Biochemist: The target is a SpoVT-AbrB domain-containing protein from Bacillaceae.

Target sequence: MYIKKLTKSGQISLPAELYKQAGFKDGEYVTIYKEANQLVISSHHTDDYLNKCIFRNGRLSIPMELRKMLNINATTFLMIQSAKENKSLIIKIVVQQENHLLQQNSY

Starting minibinder: SEEEEREFRKMTQEELVELIDRTLAKKAAHRQRAQRALRKLRAAEKAGTGTKKEKMKLKKEIMMLIMKIRKAMKKLRSIAEFMQRHQ

Here is the predicted structure of the unmutated complex.
Amino acid sequence: MYIKKLTKSGQISLPAELYKQAGFKDGEYVTIYKEANQLVISSHHTDDYLNKCIFRNGRLSIPMELRKMLNINATTFLMIQSAKENKSLIIKIVVQQENHLLQQNSY
Amino acid sequence: SEEEEREFRKMTQEELVELIDRTLAKKAAHRQRAQRALRKLRAAEKAGTGTKKEKMKLKKEIMMLIMKIRKAMKKLRSIAEFMQRHQ
Repeated sequence: MYIKKLTKSGQISLPAELYKQAGFKDGEYVTIYKEANQLVISSHHTDDYLNKCIFRNGRLSIPMELRKMLNINATTFLMIQSAKENKSLIIKIVVQQENHLLQQNSY
Repeated sequence: SEEEEREFRKMTQEELVELIDRTLAKKAAHRQRAQRALRKLRAAEKAGTGTKKEKMKLKKEIMMLIMKIRKAMKKLRSIAEFMQRHQ
């Protein structure tokens, strides 16, 4: 389990301990998708319609679509964990900018 | 905050993750409750219904919940920064 932030370009570094355990290989595609308020990254997938990202040099780019849906940017603290069976990684959002509700302070 | 850091140092990695998860769940519950209260307030204002007392109670509840959300966010940041420094 590790705390990470995105780069300005939307990339995230995955810890070697975690991506090796999950079977991610350099230069291969991995699938990334939203599940509830989290991201899941897997090297094994059956759905061709899911976003695929190249995994290279311990990094991948989180698609802009997913970053917008989850309001993730360079200031966001993310927590990376192995899933229960160690075949995928989970990215939880720990700290992010205030949501729309918090911006409505004048009632 | 030095006091918070002392408390975090006494905790295992798993205990810190559990604290993050509990704090995220509390924040989500506060947010859902605030959203429900805001929807009620907006519906009453649009329809011209509800007493002034009922609307004021909703506004006060929303403000209280926003403050609780902010407190949870500050705690989450403290935990995340501590864990980042010590990983």

All the structures and binding outcomes we discuss are computed predictions rather than measurements.

The first candidate changes binder Arg70, in helix 3, which has no steady target contact. What happens to affinity when R70W is introduced?

Structural biologist: Predicted affinity holds steady. Trp70 finds no lasting partner either, although binder Arg42 gains a hydrogen bond to the backbone of target Asn105. The starting design remains our template, the best design so far.

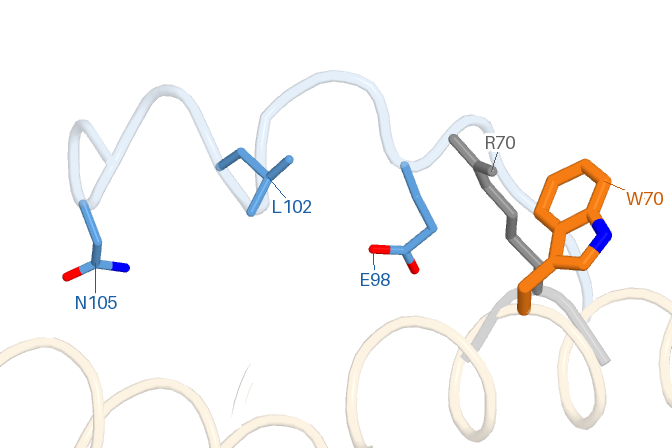
R70W near target Glu98, Leu102 and Asn105, with the old side chain gray, the new one orange and target residues blue. Here and below, any dashes link polar atoms that lie close in one sampled model; a bond that most other predictions lack is treated as absent in the text.

Biochemist: Binder Lys59, in helix 3, also lacks a steady contact. Is K59I harmful or helpful to the complex?

Structural biologist: Neither; it is predicted to be roughly neutral. Ile59 is too far from the target to bury its hydrophobic surface there, and the template keeps lysine.

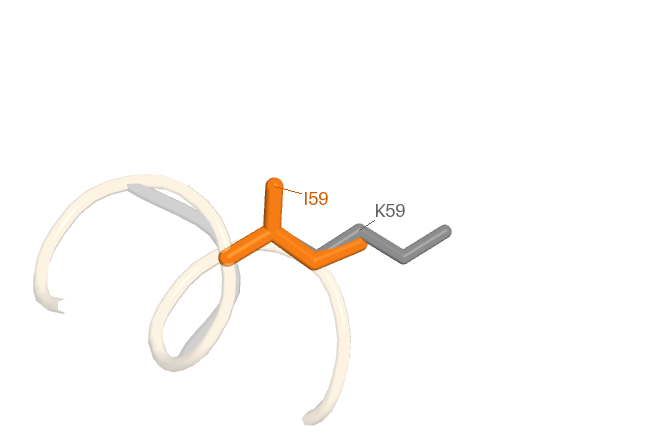
K59I, with the old binder laid onto the new pose and no target residue close enough to draw.

Biochemist: Binder Gln13, in helix 2, rests against target Met1. Would Q13S make a stronger or a weaker candidate?

Structural biologist: Neither; it seems equivalent in the predictions. The shorter serine loses that contact, which suggests it contributes little. Gln13 stays.

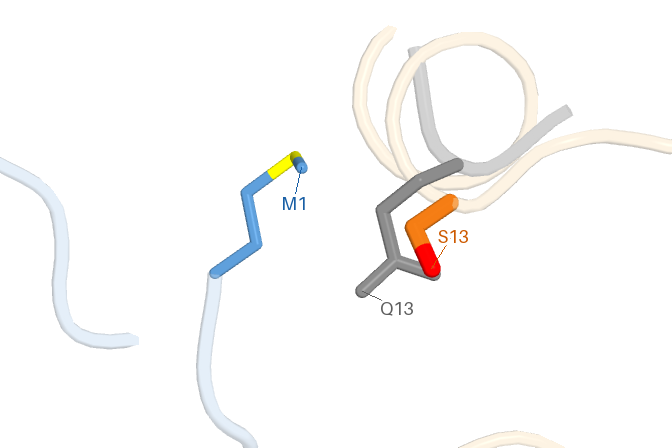
Q13S beside target Met1.

Biochemist: Binder Leu76, in helix 3, sits against target Val94. Does L76F hurt binding?

Structural biologist: Yes, it hurts predicted binding. Phe76 reaches target Phe77 as well as Val94, but the pose shifts. Binder Val17 and Ile20 lose target Met79, and Ile20 also loses Val94. Binder Leu24 picks up both partners, and binder Lys27 hydrogen-bonds to the target's Val95 backbone. The ring probably needs more room than the original fit allows, so Leu76 stays.

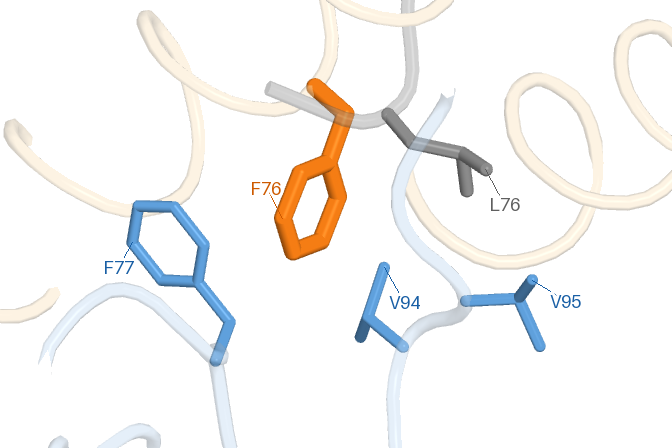
L76F with target Phe77, Val94 and Val95.

Biochemist: Binder Glu81, in helix 3, touches target Phe77. What does E81L do to affinity?

Structural biologist: Computed affinity stays level. Leucine meets the same ring, perhaps offering little beyond what glutamate's carbon stem supplies. The template is unchanged.

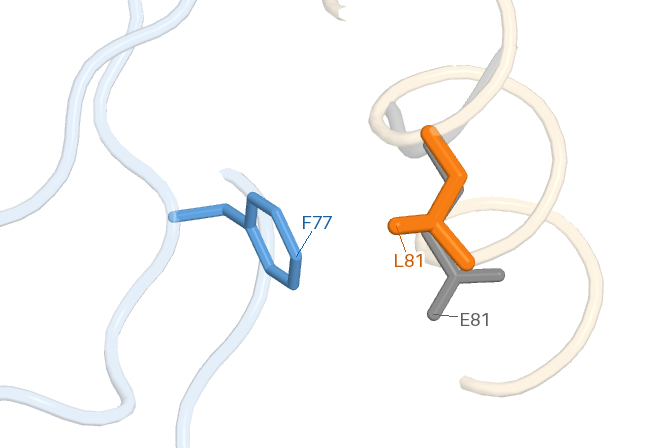
E81L beside target Phe77.

Biochemist: Binder Val17, in helix 2, contacts target Met1 and Met79. Is V17E helpful or harmful?

Structural biologist: Roughly neutral, as modelled. Glutamate retains both methionines, possibly because the site is open enough to leave its charge in water. Val17 stays.

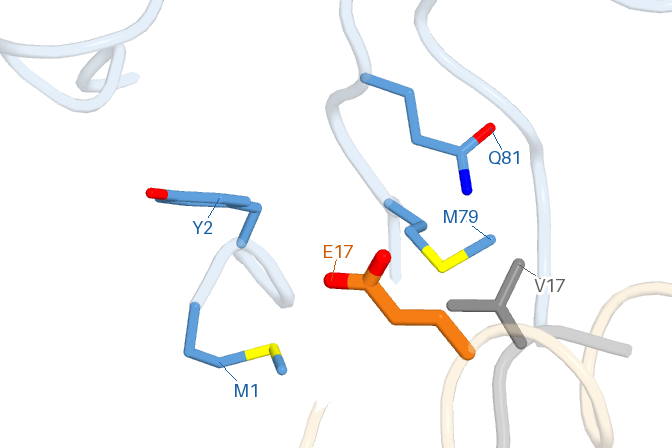
V17E with target Met1, Tyr2, Met79 and Gln81.

Biochemist: Back to binder Arg70, with no steady partner. Would the R70S candidate bind more strongly or more weakly?

Structural biologist: Neither; expected binding is equivalent. Ser70 makes no lasting contact, while binder Gln13 gains a hydrogen bond to the target's Met1 backbone. Side-chain size seems to matter little here, and the template keeps arginine.

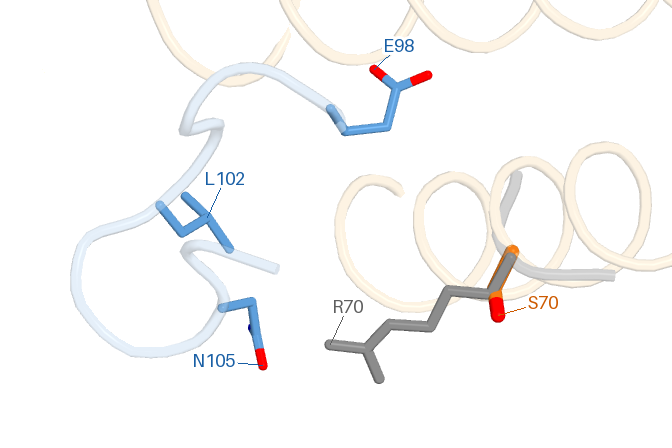
R70S near target Glu98, Leu102 and Asn105.

Biochemist: Binder Leu24, in helix 2, only grazes target Ile93 and Val94. Does L24Q hurt binding?

Structural biologist: No, it is predicted to help. Gln24 hydrogen-bonds to the backbone of those strand residues. Its amide probably satisfies exposed backbone groups, which leucine cannot do. Binder Met73 and Leu76 also gain contact with target Val95, while binder Ile20 loses target Met79 and binder Asp21 loses its salt bridge to target Lys92. This candidate becomes the template.

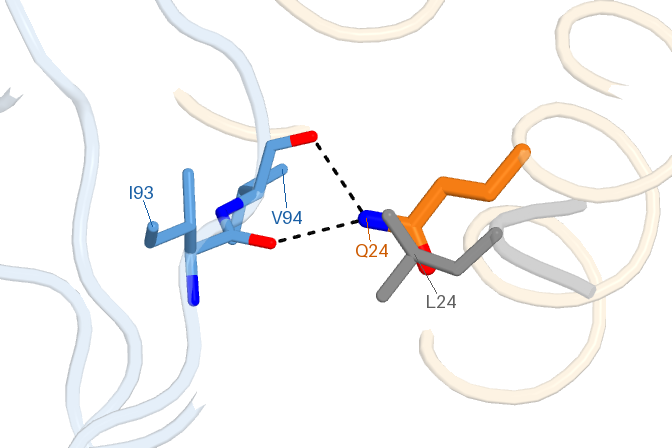
L24Q beside target Ile93 and Val94.

Biochemist: Binder Ile69, in helix 3, leans on target Leu101. How does affinity respond to I69F?

Structural biologist: It holds steady in the predictions. Phe69 keeps Leu101 and adds target Glu98, but binder Ala34 loses target Leu102, so gain and loss may cancel. Ile69 stays.

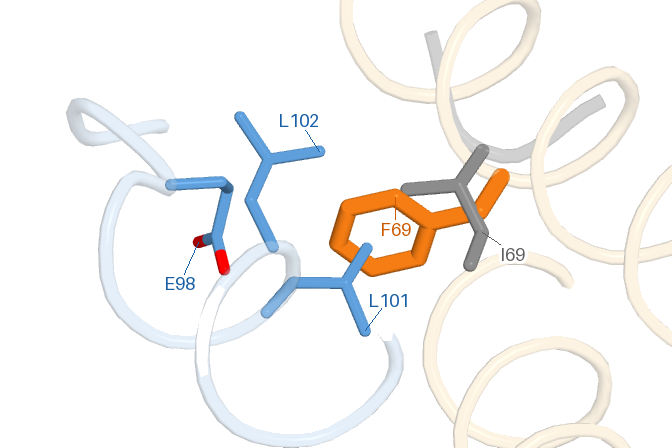
I69F with target Glu98, Leu101 and Leu102.

Biochemist: Binder Gln84, late in helix 3, touches target Ile3. Is Q84L harmful or helpful to the complex?

Structural biologist: Helpful, by prediction. Leu84 contacts both Ile3 and target Lys5, although binder Val17 loses target Met79. Leucine likely suits the nonpolar surface of isoleucine and lysine's carbon chain better than an amide does. Q84L joins L24Q in the template.

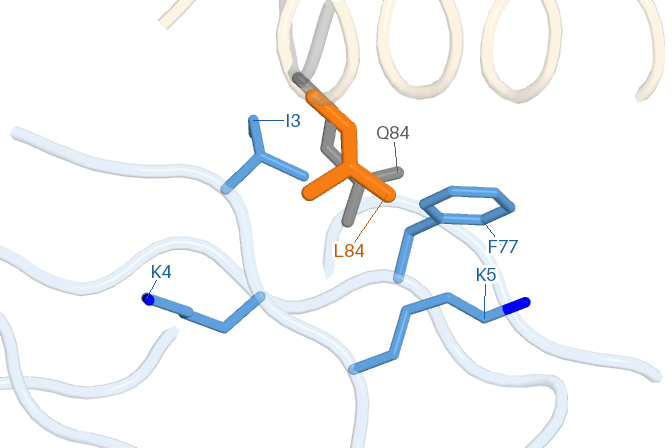
Q84L with target Ile3, Lys4, Lys5 and Phe77.

Biochemist: Gln87, in the binder's terminal loop, lies against target Tyr2 and Ile3 and hydrogen-bonds to the Ile3 backbone. Would Q87V be a stronger or a weaker candidate?

Structural biologist: Weaker, the predictions suggest. Val87 has no steady hold on the target, presumably because it lacks both glutamine's reach and its amide. Gln87 stays.

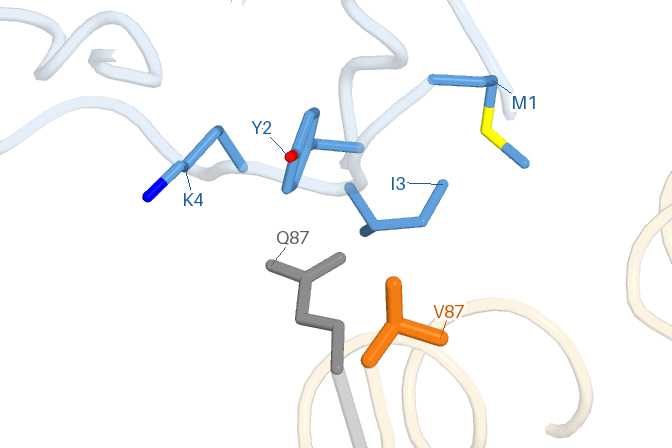
Q87V near target Met1, Tyr2, Ile3 and Lys4.

Biochemist: Binder Met73, in helix 3, meets target Val95. Does M73I hurt binding?

Structural biologist: No, modelled binding is essentially unchanged. Ile73 only brushes target Val95, Glu98 and Leu101, while binder Val17 regains target Met79, which may offset the looser fit. The template keeps methionine.

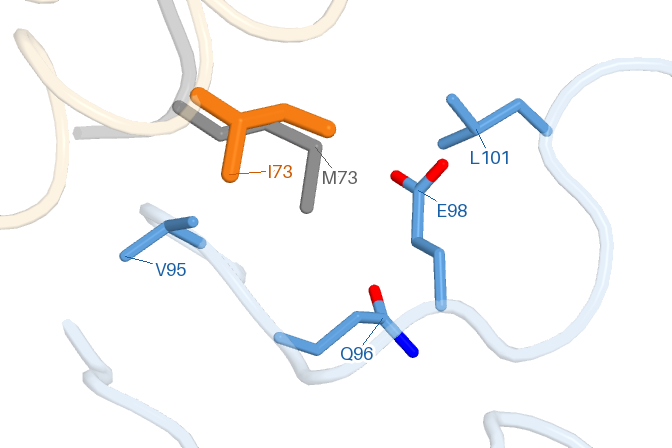
M73I with target Val95, Gln96, Glu98 and Leu101.

Biochemist: Binder Glu81 still rests against target Phe77. What happens to affinity with E81I?

Structural biologist: Predicted affinity is about the same. Ile81 touches the same ring, and binder Val17 and Leu76 gain target Met79 and Val94, respectively. As with leucine, extra hydrophobicity here seems to add little. Glu81 stays.

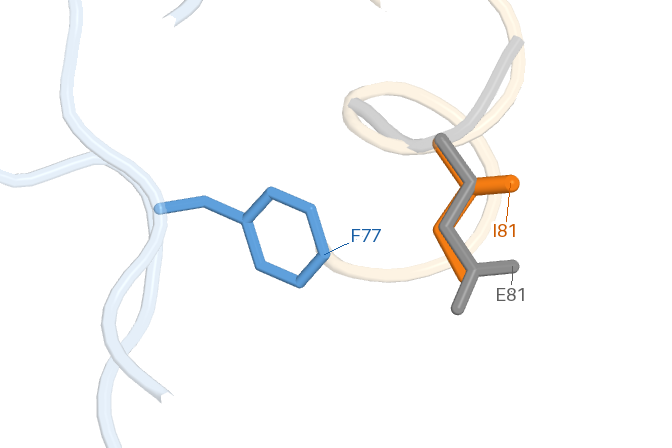
E81I beside target Phe77.

Biochemist: Binder Ile20, in helix 2, nestles against target Val94. Is I20L harmful or helpful?

Structural biologist: Very harmful, according to the predictions. Leu20 still touches Val94, but binder Arg31 loses its hydrogen bond to the target's Leu101 backbone, and binder Ala34 and Met73 lose target Leu102 and Val95, respectively. The local contact doesn't explain the drop; perhaps the different branching alters how the helices sit. Ile20 stays.

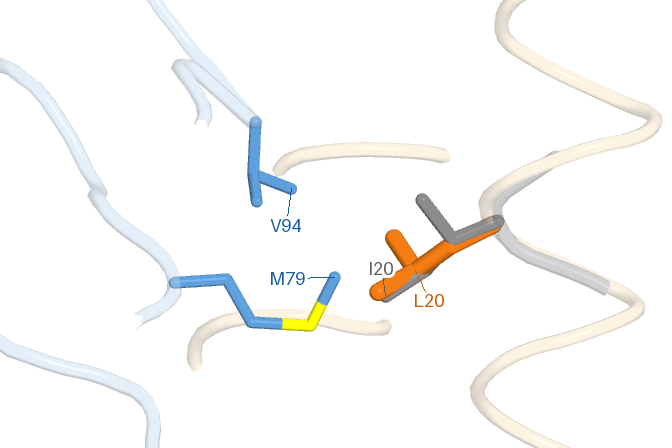
I20L with target Met79 and Val94.

Biochemist: Binder Arg77, in helix 3, contacts target Val95. Would R77F make the candidate stronger or weaker?

Structural biologist: Stronger, as computed. The new ring keeps Val95 and adds the target's own Phe77, Gln96 and Gln97, while binder Leu84 also reaches target Phe77. A broad aromatic face probably covers this partly hydrophobic patch better than a flexible, charged chain. R77F enters the template.

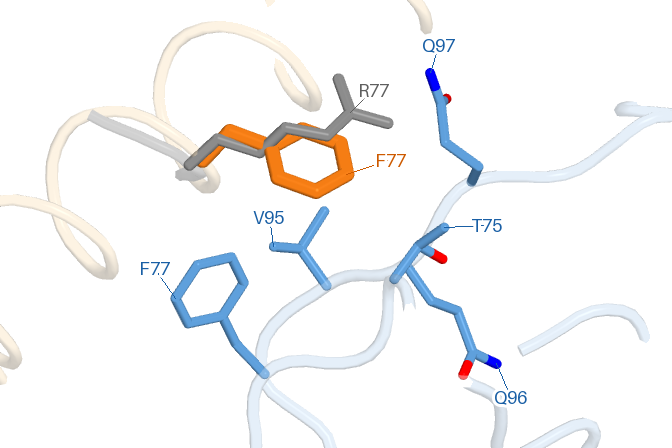
R77F with target Thr75, Phe77, Val95, Gln96 and Gln97.

Biochemist: Binder Phe77 now spans target Phe77, Val95, Gln96 and Gln97. Does F77L hurt binding?

Structural biologist: Yes, predicted binding suffers badly. Leu77 loses Gln96 while keeping the others, and binder Arg31, Ala34 and Met73 lose the same contacts as with I20L. Hydrophobicity alone seems insufficient; the ring's size and shape may help seat the wider interface. Phenylalanine stays.

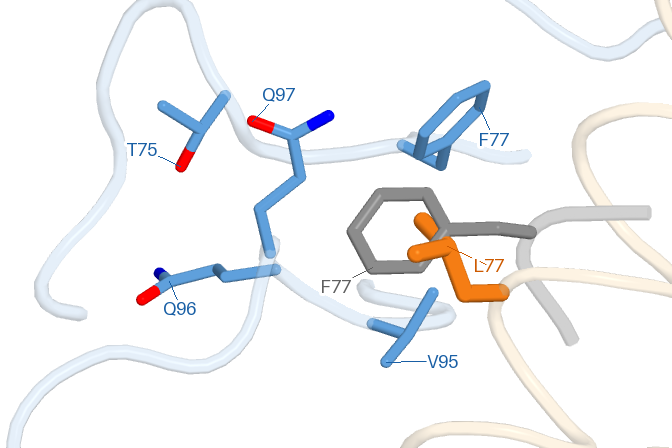
F77L with target Thr75, Phe77, Val95, Gln96 and Gln97.

Biochemist: Which design comes out best overall?

Structural biologist: The one carrying L24Q+R77F+Q84L. Its predicted binding is far better than the starting design's, and its interface is modelled with confidence.

Final sequence: SEEEEREFRKMTQEELVELIDRTQAKKAAHRQRAQRALRKLRAAEKAGTGTKKEKMKLKKEIMMLIMKIRKAMKKLFSIAEFMLRHQ

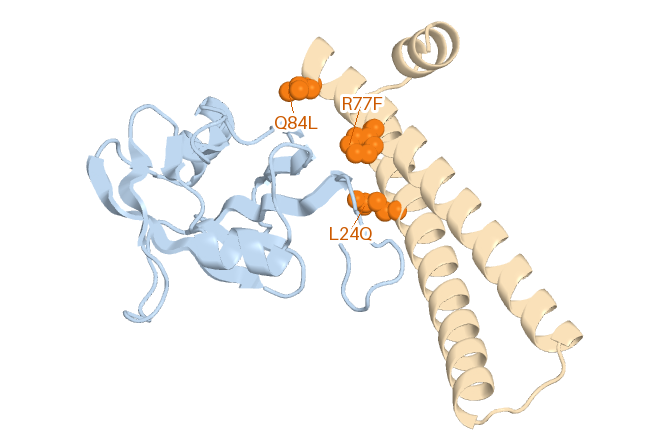
The whole final complex, with the target pale blue, the binder pale orange and the side chains changed by L24Q+R77F+Q84L as orange spheres.

Biochemist: So what does this target want from a binder?

Structural biologist: The predictions favor helices 2 and 3 covering its hydrophobic strand residues, with amides where its backbone is available. Binder Gln24 bonds to the backbone of target Ile93 and Val94, and binder Gln87 to that of target Ile3. For nonpolar contact, they favor an aromatic ring at binder position 77 against target Phe77 and Val95, leucine at 84 against target Ile3 and Lys5, and isoleucine at 20 against target Val94.

Binder positions 13, 17, 59, 69, 70, 73 and 81 tolerate the changes tried, without clear predicted gain. The predictions argue against a bulky ring at 76, valine at 87, and leucine at 20 or 77. Those leucines both come with lost contacts at the target's Leu101 and Leu102 loop, so even a conservative change needs checking across the whole interface.